The target is a DNA-binding protein of the MmcQ/YjbR family: MQSQRFGPDCEVFKIFDKMFMLIGAYSGKLLVTIKCKPEKSLEYQELYPLISAGYHLNNKHWISIASGDEITADLLQDLIKDSYDLVAGKLPVKERKLIQNV

The starting binder is a 114-residue nanobody: QVQLVESGGGLVQVGGSLRLSCVVSGSIFSRSIVGWYRQAPGKRREMVADILPVGITDYAGSVKGRFTISRDNAKKTSYLQMNNVKPEDTGVYYCRLENQYEYWGQGTQVTVSS

Structure prediction before any mutation:
Amino acid sequence: MQSQRFGPDCEVFKIFDKMFMLIGAYSGKLLVTIKCKPEKSLEYQELYPLISAGYHLNNKHWISIASGDEITADLLQDLIKDSYDLVAGKLPVKERKLIQNV
Amino acid sequence: QVQLVESGGGLVQVGGSLRLSCVVSGSIFSRSIVGWYRQAPGKRREMVADILPVGITDYAGSVKGRFTISRDNAKKTSYLQMNNVKPEDTGVYYCRLENQYEYWGQGTQVTVSS
Repeated sequence: MQSQRFGPDCEVFKIFDKMFMLIGAYSGKLLVTIKCKPEKSLEYQELYPLISAGYHLNNKHWISIASGDEITADLLQDLIKDSYDLVAGKLPVKERKLIQNV
Repeated sequence: QVQLVESGGGLVQVGGSLRLSCVVSGSIFSRSIVGWYRQAPGKRREMVADILPVGITDYAGSVKGRFTISRDNAKKTSYLQMNNVKPEDTGVYYCRLENQYEYWGQGTQVTVSS
């Protein structure tokens, strides 16, 4: 589900009403922004030049990932899955049961 | 221990050019998003330009094509090149550094005169 909160060149991905991923185009380049635990966020930013603090998301729990050779498809998939799991795990019990049945 | 110092502000004629600098103390510069914001009297501070560690840039529509943000990681400095300035560009320009935390400079005044 897309949201206009972040502009027309930005796609927002949610579980119910909770965001877990944002994909934005900036000067023709894509950034994938996902939720991340603060300690892992610092670790990724130190290990990967293409990973920075979450753009437009002013908190400790988001990172932005630019495309490049050092960001393998497997790593990106793992980061997206981790973000989904973090957001899903904090949903109310009723909503968590709904996504388990789908 | 992170300090941001803006400089380069002043009086500039309509249609003229000015270059702002933001010097950052601290090793976090190279992994931080750098932004330039501005505030006119009685208005809210608004985004002007951002530059990510990898060099990806983003601009407010009102300055696109006229302003250019850049960074020099070796000098821990960001620049805002302001070309073809307009009266509405008048305001205090602030440098912003963002990673898990947010840091602001003191601001530098830009006044566009006709």

The target site combines strand residues such as Tyr26, Leu31 and Ala53, loops carrying Ser27, Tyr55 and His56, and a helix bearing Leu42 and Gln45. Numbering is sequential along each chain, with no antibody scheme. All structures and binding outcomes here are computed, not measured.

Each mutant builds on the best design so far, called the reference. The first reference is the starting nanobody, which cannot be placed reliably on the target.

## Leu52→Tyr and Asp58→Tyr

Two tyrosines enter the binder's CDR2 loop, replacing residues whose contacts are unknown. Once they are introduced, the predicted interaction weakens. No dependable pose emerges to explain why, and both are dropped.

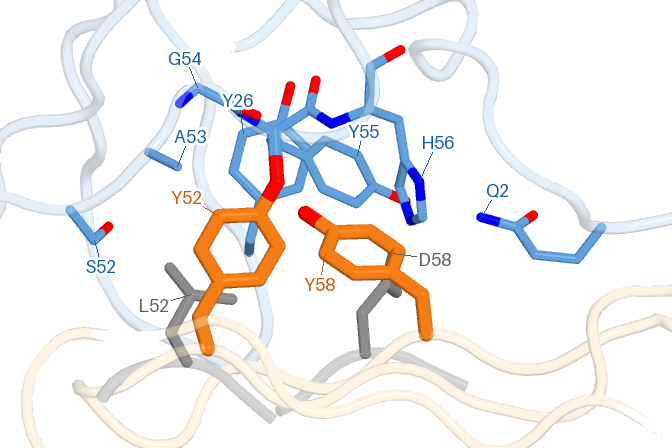
Leu52→Tyr and Asp58→Tyr, with old side chains in gray, new ones in orange, and target residues including Tyr26, Tyr55 and His56 in blue. Here and below, any dashes link polar atoms that lie close in one sampled model; some don't hold up in repeat predictions, and the text doesn't count them.

## Ile56→Phe and Asn99→Tyr

These changes add aromatic rings to CDR2 and CDR3, again at positions without known partners. If they are made, binding is likely to be poorer. The pose remains unresolved, and the reference stands.

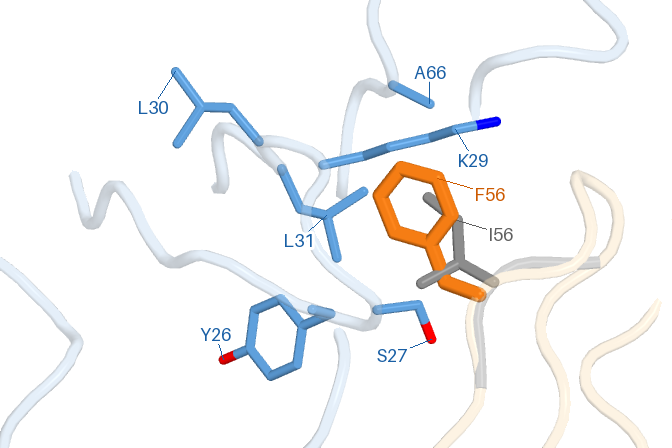
Ile56→Phe with target Tyr26, Lys29 and Leu31.

## Asp58→Leu and Gln100→Tyr

Two polar residues with undefined contacts, in CDR2 and CDR3, become more hydrophobic. The target is expected to find this mutant a looser partner. No reliable structure offers a reason, and neither change stays.

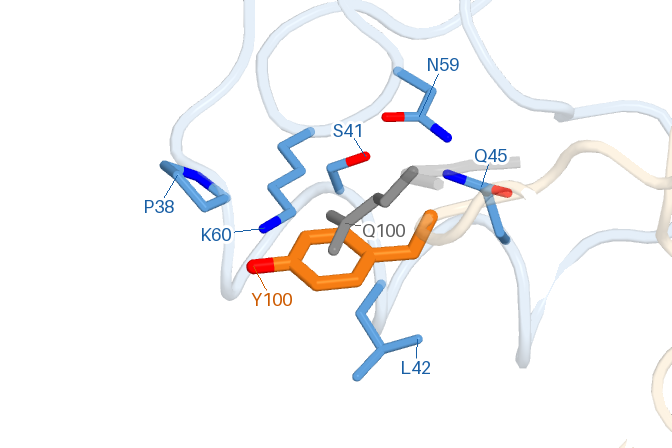
Gln100→Tyr with target Pro38, Leu42 and Lys60.

## Arg96→Gly and Glu102→Asp

CDR3 loses a positive side chain and has a negative one shortened, neither with known contacts. Incorporating both is predicted to boost affinity, making this the reference.

The binder now has a credible pose, yet neither new residue touches the target consistently. An effect on loop shape is possible, but contacts do not explain the gain.

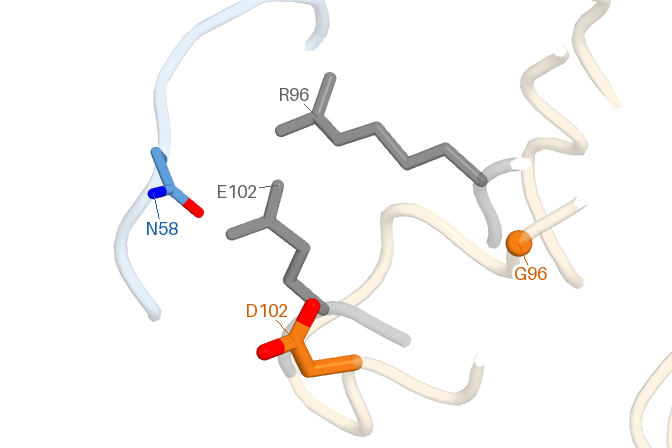
Arg96→Gly and Glu102→Asp with target Asn58.

## Asp58→Asn

The binder's Asp58 rests against target Tyr26, Tyr55 and His56, with a backbone hydrogen bond to Tyr55. Following its change to a neutral amide, predicted binding is far worse than the reference's.

The pose becomes uncertain, and aspartate stays. Asparagine is similar in size and could keep the backbone bond, so a precisely placed negative charge probably matters.

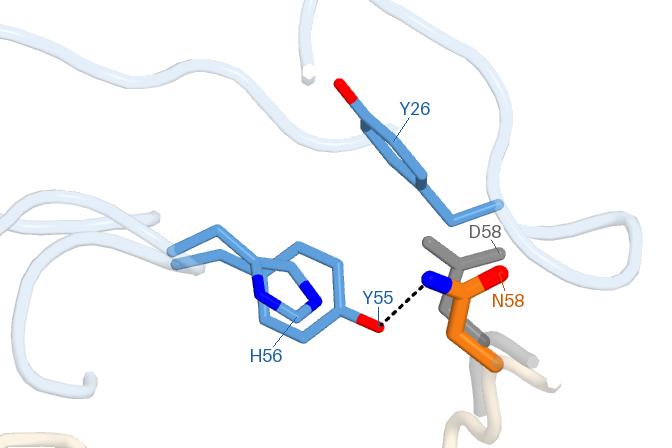
Asp58→Asn with target Tyr26, Tyr55 and His56.

## Ile56→Leu and Tyr101→Ser

In CDR2, Ile56 nestles against target Tyr26, Lys29 and Leu31, while CDR3's Tyr101 has no regular partner. The mutant is computed to perform far worse than the reference.

It has no clear pose and is discarded. Leucine's different branching may fit poorly, or the lost ring may have supported CDR3.

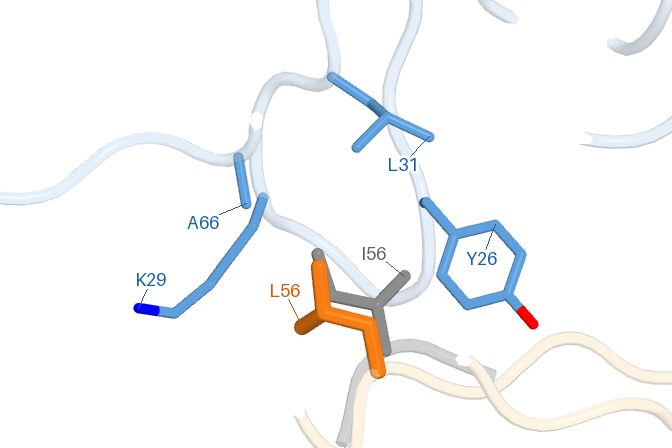
Ile56→Leu with target Tyr26, Lys29 and Leu31.

## Asp50→Trp and Leu52→Asn

In CDR2, Asp50 hydrogen-bonds to target Tyr55 and His56, and Leu52 lies against target Leu31 and Tyr55. Once both are replaced, the modelled interaction weakens sharply.

The binder cannot be placed reliably, and the reference stands. Plausibly, bulky tryptophan disrupts the hydrogen bonds or polar asparagine spoils the hydrophobic packing.

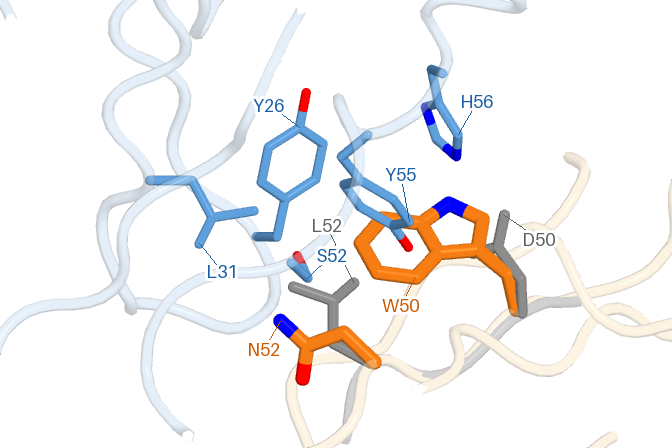
Asp50→Trp and Leu52→Asn laid onto the earlier pose, with target Leu31, Tyr55 and His56.

## Thr57→Tyr and Asn99→Leu

CDR2's Thr57 hydrogen-bonds to target Ser27 through both backbone and side chain, and CDR3's Asn99 touches target Ala53. With these changes, binding is likely to be better, so both carry forward.

Tyr57 keeps the backbone bond and leans against Ser27. Leu99 reaches target Ala53, Asn58 and Asn59, although the binder's Gln100 leaves target Lys60. Added packing may explain the gain, but neither change can claim it alone.

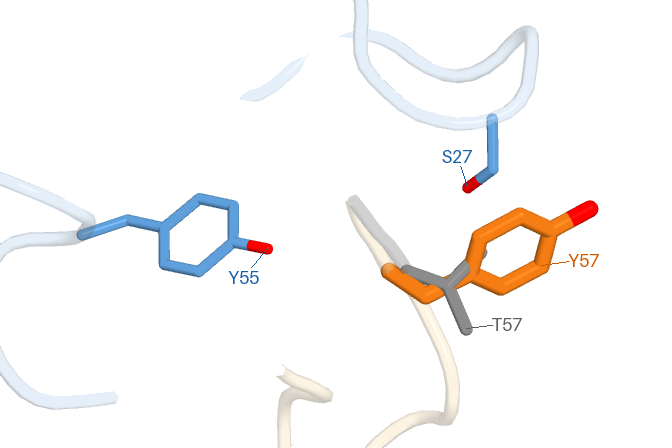
Thr57→Tyr with target Ser27 and Tyr55.

## Ile33→Val and Asp58→Tyr

CDR1's Ile33 contacts target Ala53 and Tyr55, while Asp58 still meets target Tyr26, Tyr55 and His56. The target is predicted to find this mutant a much looser partner.

No trustworthy pose remains, and both changes are dropped. Losing aspartate fits the earlier asparagine result, though the smaller valine may also cost packing.

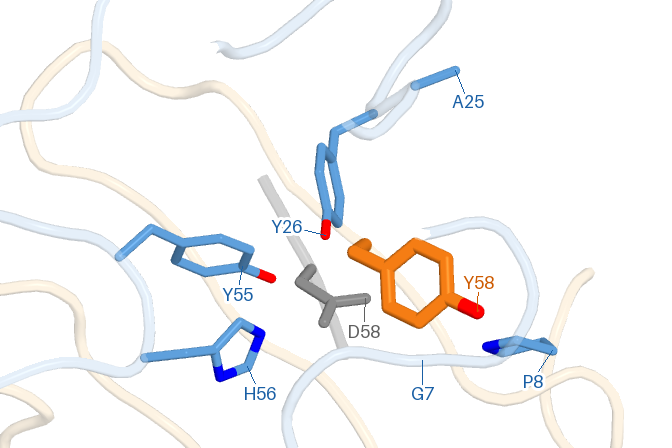
Asp58→Tyr with target Tyr26, Tyr55 and His56.

## Leu52→Arg and Asp58→Glu

Both original residues touch target Tyr55; one now gains a charge and the other grows by a carbon. Incorporating the pair is expected to reduce affinity greatly.

The pose is unresolved, and the reference holds. Arginine may be ill-suited to the surface around target Leu31, or glutamate may carry its charge too far out.

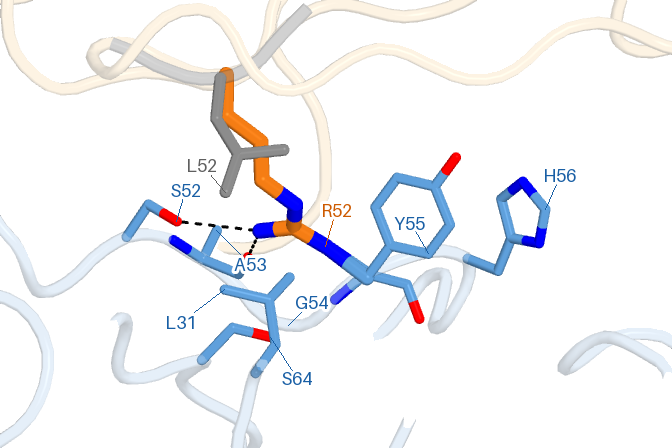
Leu52→Arg with target Leu31, Ser52 and Tyr55.

## Asp50→Ile and Tyr101→Thr

Asp50 hydrogen-bonds to target Tyr55 and His56, and in this reference Tyr101 bonds to target Asn58. Following these changes, computed binding is far worse.

The mutant lacks a reliable pose and is set aside. Isoleucine's side chain cannot hydrogen-bond and threonine lacks tyrosine's reach, so either could be responsible.

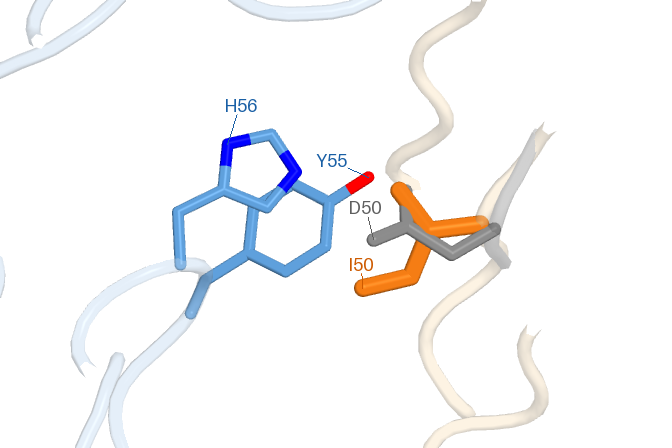
Asp50→Ile laid onto the earlier pose, with target Tyr55 and His56.

## Asp50→Tyr and Pro53→Asp

Asp50, the partner of target Tyr55 and His56, changes alongside CDR2's Pro53, which only grazes target Ser52. The mutant is predicted to perform far worse than the reference.

Its placement is uncertain, and neither change stays. Tyrosine may be too large to reproduce aspartate's bonds, and removing proline may loosen the loop.

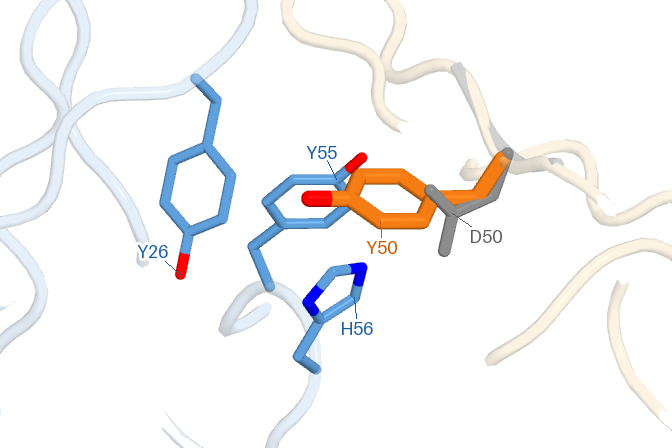
Asp50→Tyr laid onto the earlier pose, with target Tyr26, Tyr55 and His56.

## Gly96→Arg and Leu99→Arg

In CDR3, Gly96 has no lasting contact, while Leu99 touches target Ala53, Asn58 and Asn59. Once both become arginine, the predicted interaction strengthens, giving a new reference.

The restored Arg96 hydrogen-bonds to target Asn58, Arg99 forms a salt bridge with target Glu46, and Gln100 meets target Leu42. Any of these could contribute. The result also suggests that glycine was not essential to the earlier gain.

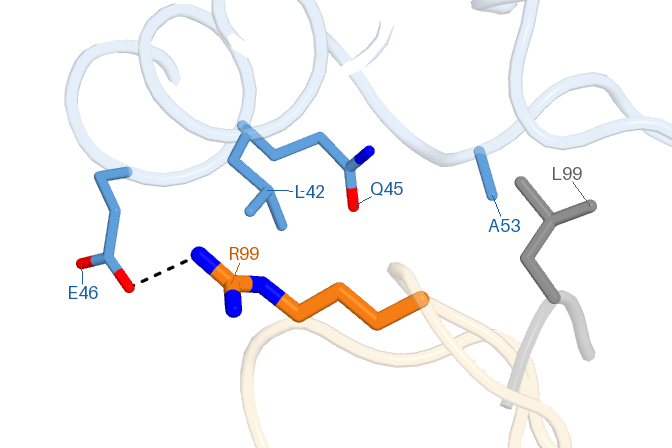
Leu99→Arg, with the old binder laid onto the new pose, and target Gln45, Glu46 and Ala53.

## Ile56→Leu and Gln100→Tyr

Ile56 sits against target Tyr26, Lys29 and Leu31, and Gln100 against target Leu42. If both are changed, binding is likely to be much poorer, so the reference stays.

Tyr100 spreads across target Pro38, Leu42 and Lys60, and the binder's Arg31 and Tyr101 gain contacts too. However, Leu56 retains only Lys29, and Asp58 stops packing against target Tyr55. The gains apparently cannot offset a poorer CDR2 fit. Both Leu56 mutants fare badly, though neither isolates that change.

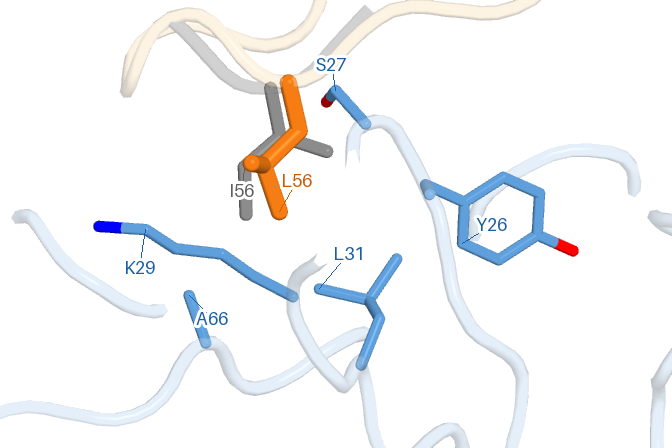
Ile56→Leu with target Tyr26, Ser27, Lys29 and Leu31.

## Arg99→Asn

This change restores the starting residue in place of the arginine paired with target Glu46. The target is expected to find the mutant a tighter partner, and it becomes the reference.

Asn99 hydrogen-bonds to target Gln45 and touches Ala53, while Gln100 gains target Pro38 and Lys60. The shorter side chain may let CDR3 settle better, outweighing the loss of the salt bridge and of Asp58's packing against target Tyr55.

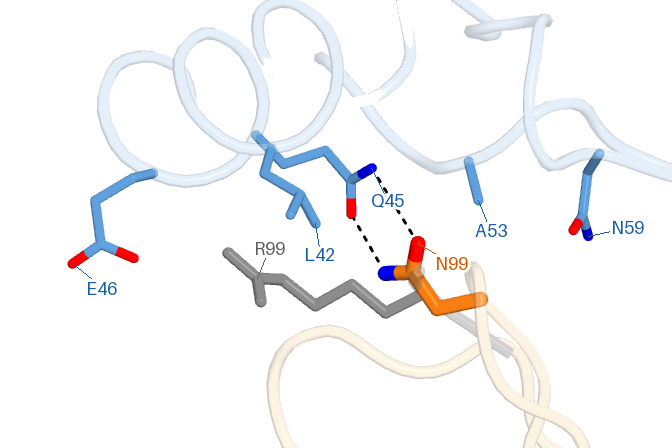
Arg99→Asn with target Gln45, Glu46 and Ala53.

## Tyr57→Asp and Asn99→Asp

Tyr57 lies against target Ser27, and Asn99 engages target Gln45 and Ala53. Incorporating aspartate at both positions is predicted to cut affinity steeply, so neither is kept.

Asp57 retains the backbone bond to Ser27 and trades packing for another hydrogen bond, while Asp99 merely brushes its partners. Ile33 gains target Ser52, but Asp50 loses its backbone bond to target Tyr55 and Gln100 its packing against target Pro38. The missing ring may matter, as may repulsion between Asp99 and target Glu46.

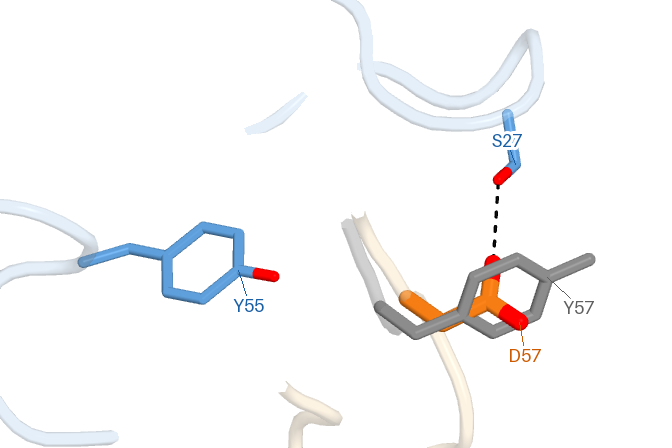
Tyr57→Asp with target Ser27 and Tyr55.

## What this target wants

The best design is the Arg99→Asn mutant: QVQLVESGGGLVQVGGSLRLSCVVSGSIFSRSIVGWYRQAPGKRREMVADILPVGIYDYAGSVKGRFTISRDNAKKTSYLQMNNVKPEDTGVYYCRLENQYDYWGQGTQVTVSS

It has a confidently modelled interface and far better predicted binding than the start, yet differs only by Thr57→Tyr and Glu102→Asp. Contacts do not reveal what Asp102 contributes.

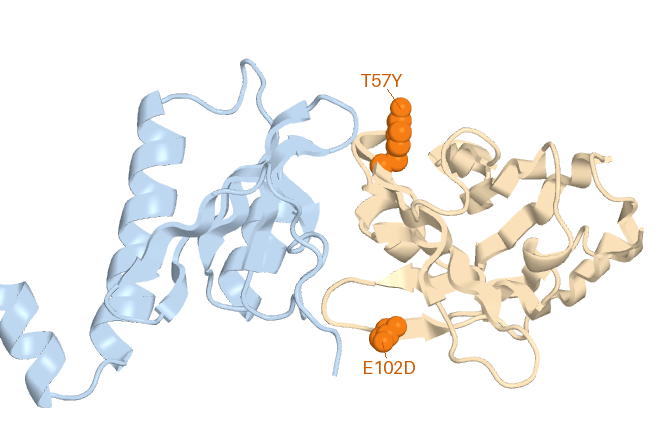
The final complex, with the target pale blue, the binder pale orange and side chains that differ from the start as orange spheres.

The predictions favor an interface carried by CDR2 around target Tyr55 and His56. Short, acidic Asp50 and Asp58 supply hydrogen bonds there. Around them, aliphatic Leu52 and Ile56, with CDR1's Ile33, cover target Tyr26, Leu31, Ala53 and Tyr55, while aromatic Tyr57 rests on target Ser27. In CDR3, the neutral amides Asn99 and Gln100 are favored against the target's helix.

The predictions argue against replacing either CDR2 aspartate, putting polar residues at binder position 52, altering the branching at 56, or making 57 and 99 acidic. Most of these warnings come from paired changes, so the firmest preferences are aspartate over asparagine at 58 and asparagine over arginine at 99.